# Shaping an antibody against a ribonuclease P protein

The target is the ribonuclease P protein component from Microbacteriaceae.

Target sequence: MLAKANRLVRADDYRRLVRRGHRVATPHAVVYIAHSDDLRSPRFGFIVAKTVGIAADRNLVRRRLKALSFMAMSGVPAGTEIVIRALPGSAQAGWDILRSEIWDVLSGGVTRK

Starting antibody Fv, numbered sequentially along each chain: VH: QVQLVQSGAEVKKPGSSVKVSCKASGYTFTDYRMHWVRQAPGQGLEWIGYIYPEDGETEYNQKFKDKATITADESTNTAYMELSSLRSEDTAVYYCARLSKTKDYWGQGTLVTVSS VL: DIQMTQSPSTLSASVGDRVTITCSASSSVNLLHWYQQKPGKAPKLLIYTASNLASGVPARFSGSGSGTEFTLTISSLQPDDFATYYCHQLDDTPFTFGQGTKVEVK

Here is the predicted structure of the unmutated complex.
């Protein structure tokens, strides 16, 4: 379970990430990434709007994205802030597709060479 | 210009308490943790703890968790550290600091002297 | 707790000398910083993340190492460099400092 210290909760932080963050789109998500010089532990925010589906679909996608973020956290540098916005189709994509999309972005978008 | 300005030196009797302030300017106070570090006379640096002013999250060195209480006031951009039940071994210079990846900022230090 | 041990505790040197200070961690650290402190002054960041020179720090300062062993080097000591140096880890709380290395005039 993603700890409170690893969650973005303020609306201002979500707006900043969506407006100013580095944007990477996948078939089922848009990932916004920014870096803080404070070296705070990584923080994740999630946007799962009604376009994703009914409440059950949205709750499923939210749970999956939180679990994926928890699993990926050790590979994400300190100071990193991330918002993941789910797209239509994400509830039907399945765990493995979401995992590969999110992990590809986090390995590439955080430390691009 | 980032500045951290601390309250003045204090002379206190054993058993009393002291509250040291650290007023921040020149940056967004809520974007960074504020750390407290102490240095006893002729000794090295010891990390006490931090506060993240955005949400009040604190973390303490276990050595100091019953001694120090760290708070922040977003409306005045000021962090505080209160030391309770003062003893002579609490005599030290206490620093506030914004410790970040590429640049740090330190207050000028506050000498707290505990003497009967 | 991650213990940080510096060597030597005191070092006598002359202007122009190459100075080397070591820092040993009790377990692996990634966020290792070096600080300089002069009497009556707050510490100043010199090196961040083991090897990166902080802004405004002269190029004669360098850092190296990884894991548990780290080194601060001053390639040619200047009069301004007589001070106490600390290593500091920011990986796990408590964020511990080394005990310090005093660099004195010979």
């Amino acid at each position: 379970m993603l700890a409170k210290a690893n969650r973005l909760v303020r609306a201002d932080d979500y707006r900043r990430l969506v407006r100013r963050g580095h944007r990477v789109a996948t078939p089922h998500a848009v990932v916004y990434i920014a870096h803080s010089d404070d070296l705070r532990s990584p923080r994740f925010g999630f946007i799962v709007a009604k376009t994703v589906g009914i409440a059950a679909d949205r709750n499923l996608v939210r749970r999956r994205l939180k679990a994926l973020s928890f699993m990926a956290m050790s590979g994400v540098p300190a100071g990193t802030e991330i918002v993941i916005r789910a797209l239509p189709g994400s509830a039907q994509a399945g765990w493995d597709i979401l995992r590969s999309e999110i992990w590809d972005v986090l390995s590439g978008g955080v430390t691009r060479k | 210009q980032v500045q951290l300005v601390q309250s003045g030196a204090e002379v206190k009797k054993p058993g009393s308490s002291v509250k040291v302030s650290c007023k921040a300017s020149g940056y967004t106070f809520t974007d960074y943790r504020m750390h407290w570090v102490r240095q006893a006379p002729g000794q090295g640096l010891e990390w006490i703890g931090y506060i993240y002013p955005e949400d009040g999250e604190t973390e303490y060195n276990q050595k100091f968790k019953d001694k120090a209480t760290i708070t922040a006031d977003e409306s005045t951009n000021t962090a505080y550290m209160e030391l309770s039940s003062l003893r002579s071994e609490d005599t030290a210079v206490y620093y506030c600091a914004r410790l970040s990846k590429t640049k740090d900022y330190w207050g000028q230090g506050t000498l707290v002297t505990v003497s009967s | 707790d991650i213990q940080m041990t510096q060597s030597p505790s005191t070092l006598s040197a002359s202007v122009g000398d190459r100075v080397t200070i070591t820092c040993s961690a009790s377990s692996s650290v990634n966020l290792l910083h070096w600080y300089q402190q002069k009497p009556g002054k707050a510490p100043k960041l010199l090196i961040y993340t083991a090897s990166n020179l902080a802004s405004g720090v002269p190029a004669r300062f360098s850092g190296s190492g990884s894991g548990t062993e780290f080194t601060l080097t001053i390639s040619s000591l200047q009069p301004d460099d007589f001070a106490t140096y600390y290593c500091h880890q920011l990986d796990d709380t408590p964020f511990t400092f080394g005990q310090g290395t005093k660099v004195e005039v010979k």

Every structure and outcome here is a computed prediction, with no lab measurement behind it.

## The VH loops

Problem: The starting design has no reliable pose, so its contacts are unknown. Does VH L99N, in CDR-H3, help or harm binding?

Solution: It harms predicted binding. The more polar mutant cannot be placed either, leaving the cause unclear.

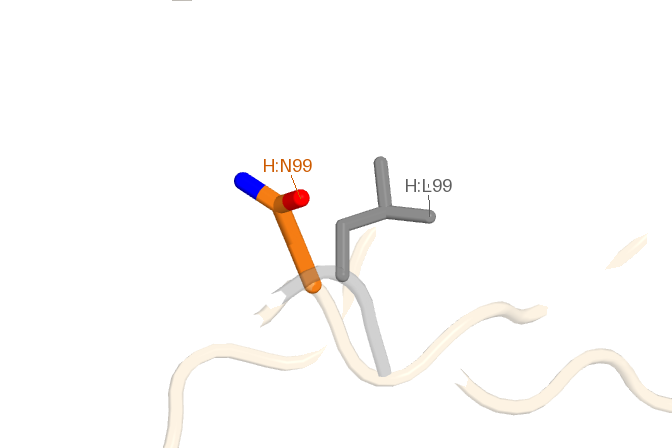
VH L99N, with the old binder overlaid on the new pose and no target residue in range; close-ups show old side chains gray, new ones orange and target residues blue. These views use one predicted model apiece and draw its polar contacts as dashes; a bond that most other predictions lack is treated as absent in the text.

Problem: VH E54S+K101M removes charges from CDR-H2 and CDR-H3. Does binding go down?

Solution: Yes, the prediction goes down. Without a trustworthy pose, no contact explains why.

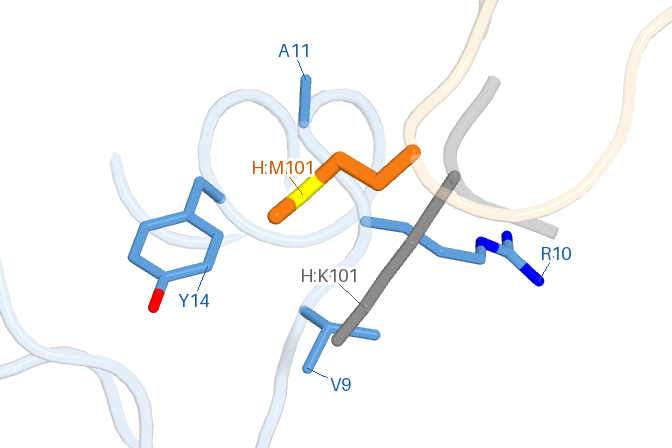
VH K101M near target Val9, Arg10, Ala11 and Tyr14, with the old binder overlaid on the new pose.

Problem: VH Y52L takes an aromatic ring out of CDR-H2. Is that beneficial, detrimental or neutral?

Solution: Detrimental, as modelled. The ring may matter, but the binder's placement remains uncertain.

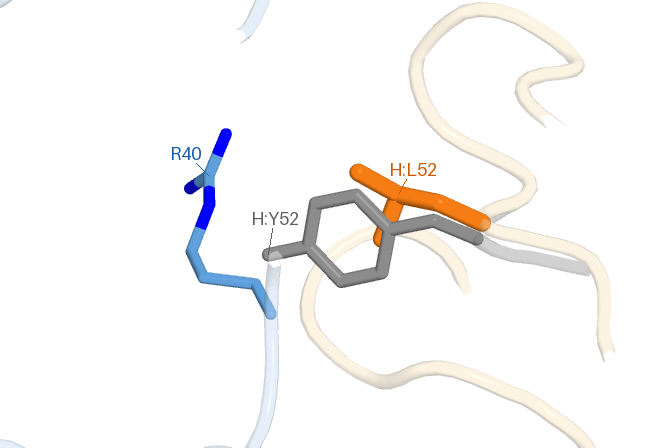
VH Y52L near target Arg40, with the old binder overlaid on the new pose.

Problem: Consider VH Y32H+E57D, which shrinks a CDR-H1 ring and shortens a CDR-H2 acid. Does it raise, lower or preserve binding?

Solution: It lowers predicted binding, again without interpretable contacts.

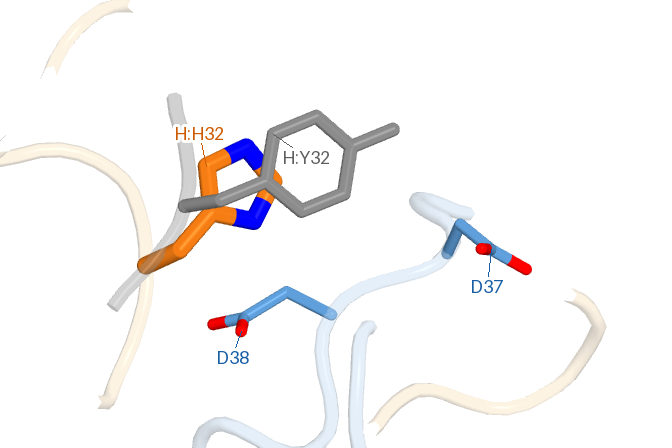
VH Y32H near target Asp37 and Asp38.

Problem: What happens when VH Y32R adds a positive charge to CDR-H1?

Solution: Binding is expected to fall. No clear pose emerges, and the starting design remains the current lead.

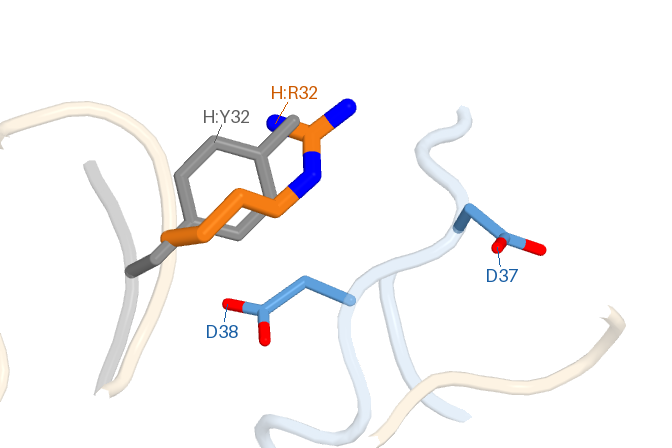
VH Y32R near target Asp37 and Asp38.

Problem: VH R33S trades a long, positive CDR-H1 side chain for a small hydroxyl. Does it help or harm?

Solution: It helps predicted binding and becomes the current lead. A credible pose appears, with VH Ser33 hydrogen-bonding to target Asp38 through both backbone and side chain. Arginine might seem a natural partner for aspartate, but it is probably too bulky here.

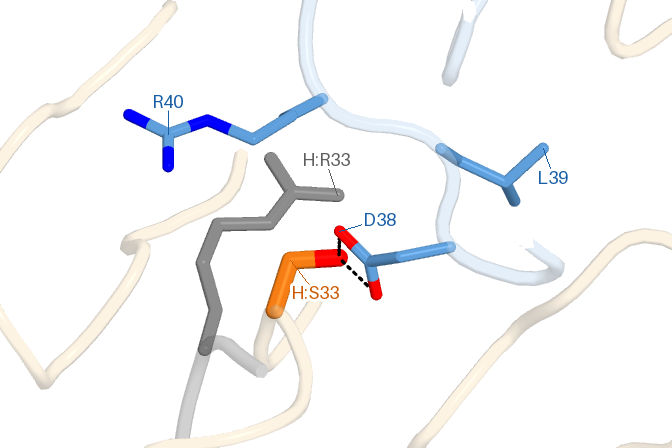
VH R33S near target Asp38, Leu39 and Arg40.

## Around target Asp37, Asp38 and Arg40

Problem: VH Glu57 grazes target Ala5 and Arg40, while VH Thr102 packs against and hydrogen-bonds to target Asp37. Does binding drop with VH E57L+T102V?

Solution: Yes, it is predicted to drop, and the pose becomes uncertain. Valine has threonine's shape without its hydroxyl, so a lost bond to Asp37 is plausible, though either replacement could be responsible.

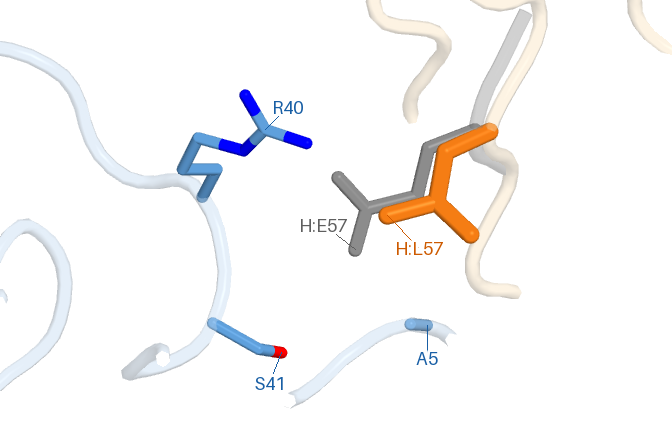
VH E57L overlaid on the earlier pose, near target Ala5, Arg40 and Ser41.

Problem: VH Glu54 forms a salt bridge with target Arg10, and VH Ser100 hydrogen-bonds to target Asp37. Is VH E54D+S100T beneficial, detrimental or neutral?

Solution: Detrimental in the prediction, with no dependable pose. Both replacements are conservative, but a shorter acid may struggle to reach Arg10, or the added methyl may crowd Asp37.

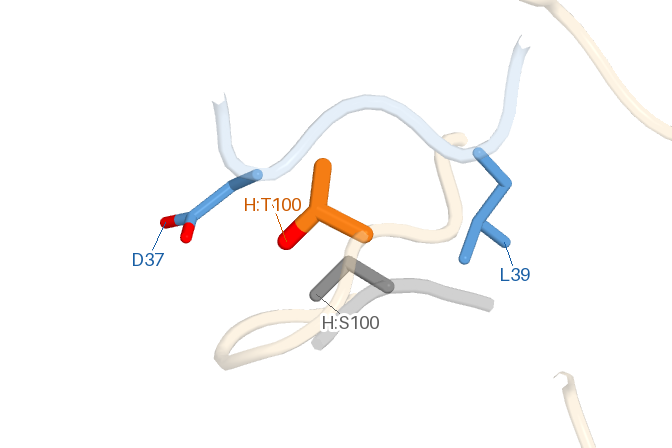
VH S100T near target Asp37 and Leu39.

Problem: VH Tyr50 lies against target Arg40 and bonds to the backbone of Ser41. VH Lys101 hydrogen-bonds to the target backbone at Ser36, Asp37 and Ala78. Does VH Y50R+K101G raise, lower or preserve binding?

Solution: It lowers predicted binding sharply, leaving no reliable pose. Arginine may repel Arg40, while glycine gives up lysine's side-chain bonds and may loosen CDR-H3.

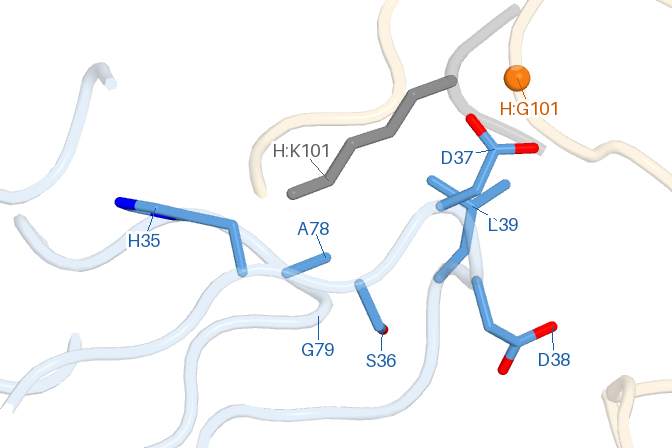
VH K101G overlaid on the earlier pose, near target His35 through Leu39, Ala78 and Gly79.

Problem: VH Tyr52 rests against target Arg40. What happens with VH Y52T?

Solution: Modelled binding declines and the placement turns doubtful. Since leucine also fares worse here, Arg40 probably prefers a flat ring beside it.

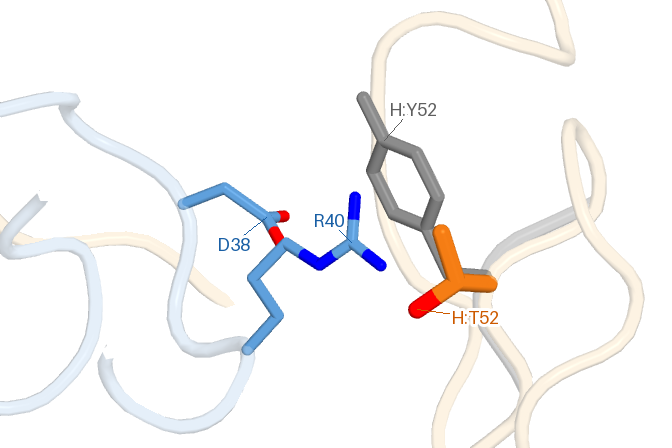
VH Y52T overlaid on the earlier pose, near target Asp38 and Arg40.

Problem: VH Ser33 hydrogen-bonds to target Asp38. Does VH S33Y help or harm?

Solution: It greatly harms predicted binding, and the binder can no longer be placed. Tyrosine keeps a hydroxyl but, like arginine, probably needs too much room.

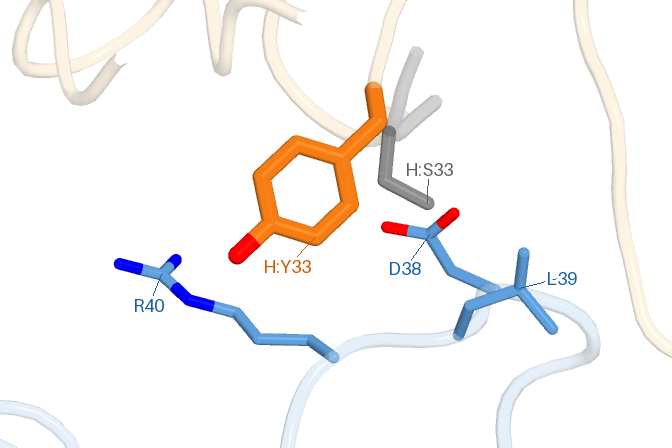
VH S33Y near target Asp38, Leu39 and Arg40.

Problem: VH Tyr32 only brushes target Asp38, as VH Glu57 does target Ala5 and Arg40. Does binding go down with VH Y32F+E57T?

Solution: No, the prediction goes up, and both replacements join the current lead. VH Phe32 still just brushes Asp38, while VH Thr57 packs against Ala5 and hydrogen-bonds to Arg40. Threonine's methyl and hydroxyl seem suited to these neighbors, although neither replacement is tested alone.

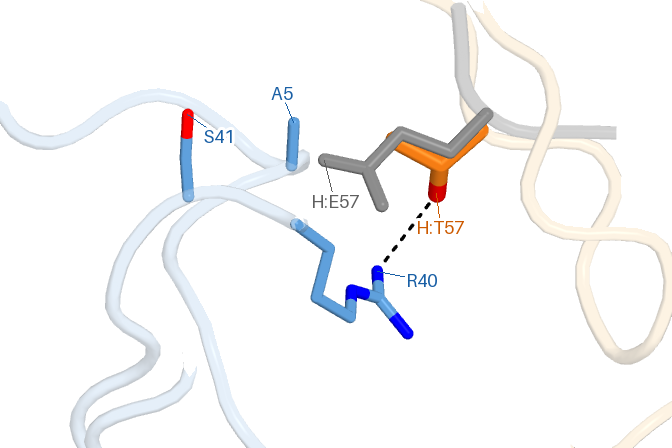
VH E57T near target Ala5, Arg40 and Ser41.

## CDR-L3 and its neighbors

Problem: VH Ser33 bonds to target Asp38, and VL Leu90 makes a hydrophobic contact with target Leu39. Is VH S33L + VL L90Y beneficial, detrimental or neutral?

Solution: Strongly detrimental, as computed, with no convincing pose. Position 33 loses its hydroxyl and both side chains grow, so lost bonding and crowding are each plausible.

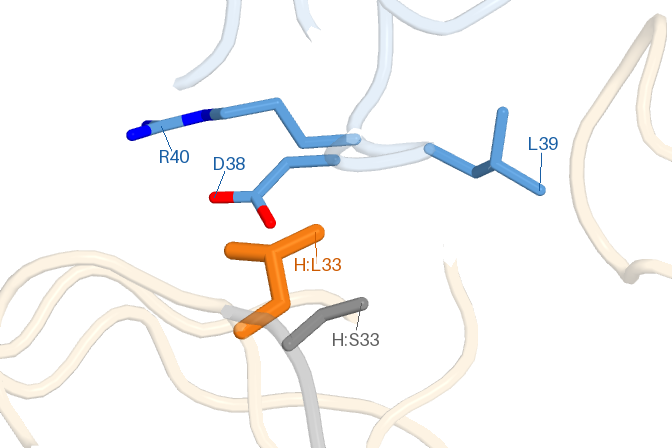
VH S33L near target Asp38, Leu39 and Arg40.

Problem: VL Thr93 makes no consistent contact with the target. Does VL T93L raise, lower or preserve binding?

Solution: It raises predicted binding and is carried forward. VL Leu93 just reaches target Ser41, and VH Tyr50 gains a hydrogen bond to that serine. The benefit may be indirect, with leucine helping its neighbors settle.

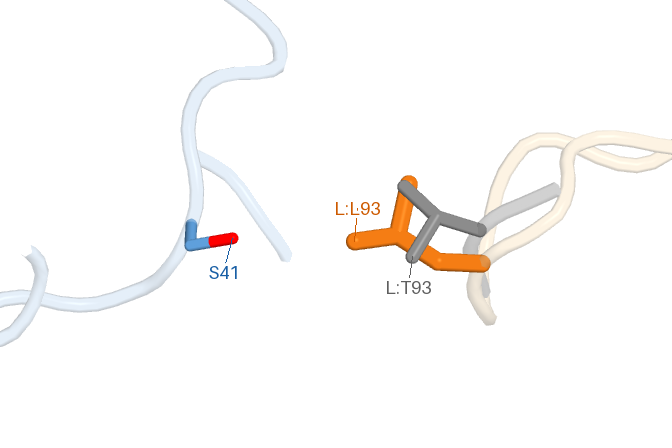
VL T93L near target Ser41.

## Around target Arg40 and Ser41

Problem: VH Tyr50 lies against target Arg40 and bonds to Ser41, while VH Ser100 bonds to target Asp37. What happens with VH Y50D+S100T?

Solution: Expected binding falls steeply. VH Thr100 keeps the Asp37 contacts, but VH Asp50 makes no lasting contact, and VL Phe95 loses target Leu39. New packing of VH Phe32 against target Asp38 does not compensate. The missing ring is the likelier cause, though the pairing leaves doubt.

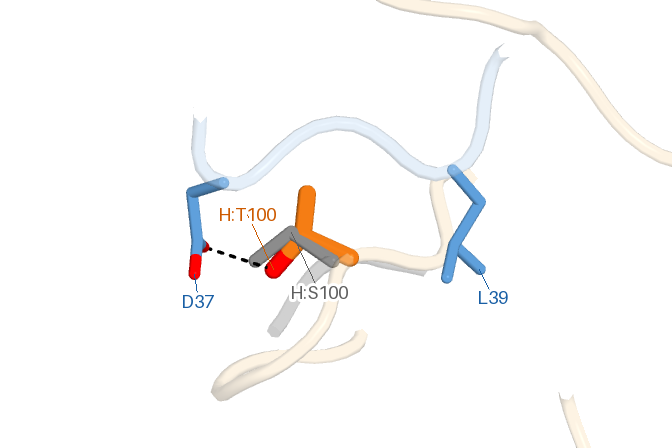
VH S100T near target Asp37 and Leu39.

Problem: VH Tyr50 offers a ring to target Arg40 and a hydroxyl to Ser41. Does VH Y50W help or harm?

Solution: It harms modelled binding. Tryptophan still meets Arg40, and VH Phe32 gains packing against target Asp38, but Ser41 loses its bonds to both position 50 and VH Glu59. A ring alone is apparently not enough.

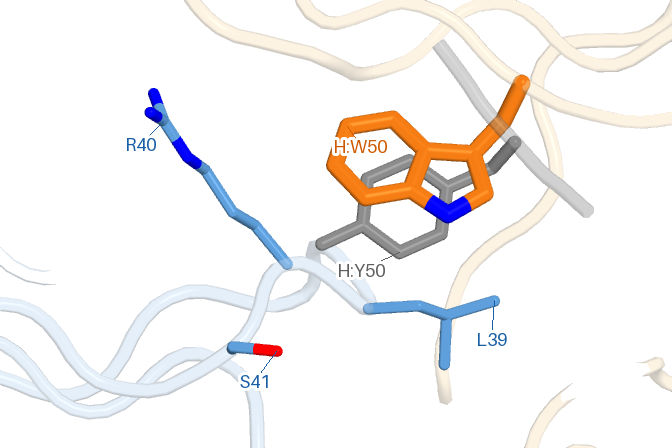
VH Y50W near target Leu39, Arg40 and Ser41.

Problem: VH Ser33 bonds to target Asp38, and VH Tyr52 leans on target Arg40. Does binding fall with VH S33T+Y52H?

Solution: No, it is predicted to rise, and both replacements are kept. VH Thr33 retains the hydrogen bonds and adds packing against Asp38 and Arg40, while VH His52 keeps a ring against Arg40. VH Phe32 now packs against Asp38, and VH Glu54 gains a salt bridge to Arg40, though it also nears the like charge of target Asp13. A slightly larger residue at 33 and a smaller ring at 52 may fit well together, but their contributions cannot be separated.

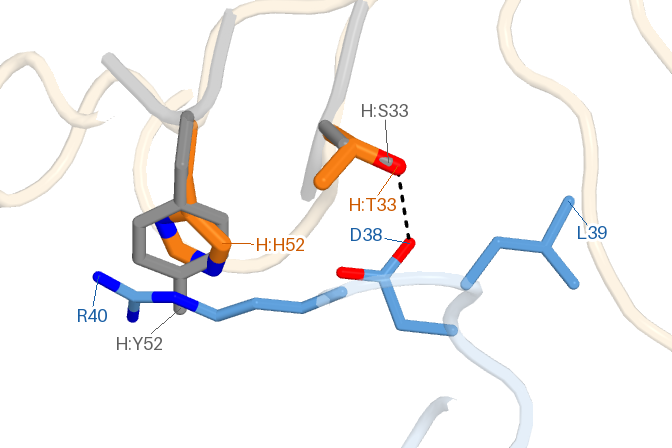
VH S33T+Y52H near target Asp38, Leu39 and Arg40.

## The whole interface

This last mutant is the best overall, carrying VH Y32F+R33T+Y52H+E57T and VL T93L. Its predicted binding is far better than the starting design's, with moderate confidence in the interface.

Final design: VH: QVQLVQSGAEVKKPGSSVKVSCKASGYTFTDFTMHWVRQAPGQGLEWIGYIHPEDGTTEYNQKFKDKATITADESTNTAYMELSSLRSEDTAVYYCARLSKTKDYWGQGTLVTVSS VL: DIQMTQSPSTLSASVGDRVTITCSASSSVNLLHWYQQKPGKAPKLLIYTASNLASGVPARFSGSGSGTEFTLTISSLQPDDFATYYCHQLDDLPFTFGQGTKVEVK

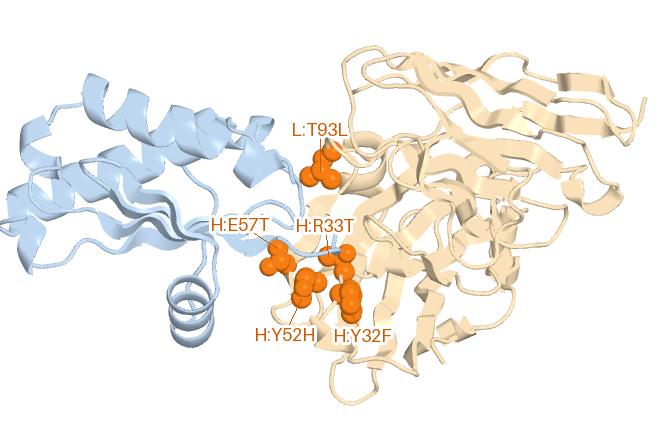
The final complex, with the target pale blue, the binder pale orange and side chains that differ from the start as orange spheres.

The predictions favor a binder that grips the target loop from Ser36 to Ser41. Target Asp38 wants a small hydroxyl-bearing residue, serine or threonine, at VH 33. Target Asp37 takes hydrogen bonds from VH Ser100, Thr102 and the backbone of Lys101, while target Leu39 nestles against VH His35 and the hydrophobic VL Leu90 and Phe95.

Target Arg40 is best served by rings at VH 50 and 52, a hydroxyl at VH 57, and the acids VH Glu54 and Asp55, with Glu54 also reaching target Arg10. Tyrosine is favored at VH 50, where it joins VH Glu59 in bonding to target Ser41, and leucine is favored nearby at VL 93.

The predictions argue against bulk at VH 33, charge or tryptophan at VH 50, losing the ring at VH 52, and stripping polar groups from CDR-H3. The cautions on charge and CDR-H3 are less certain, because they rest on paired replacements.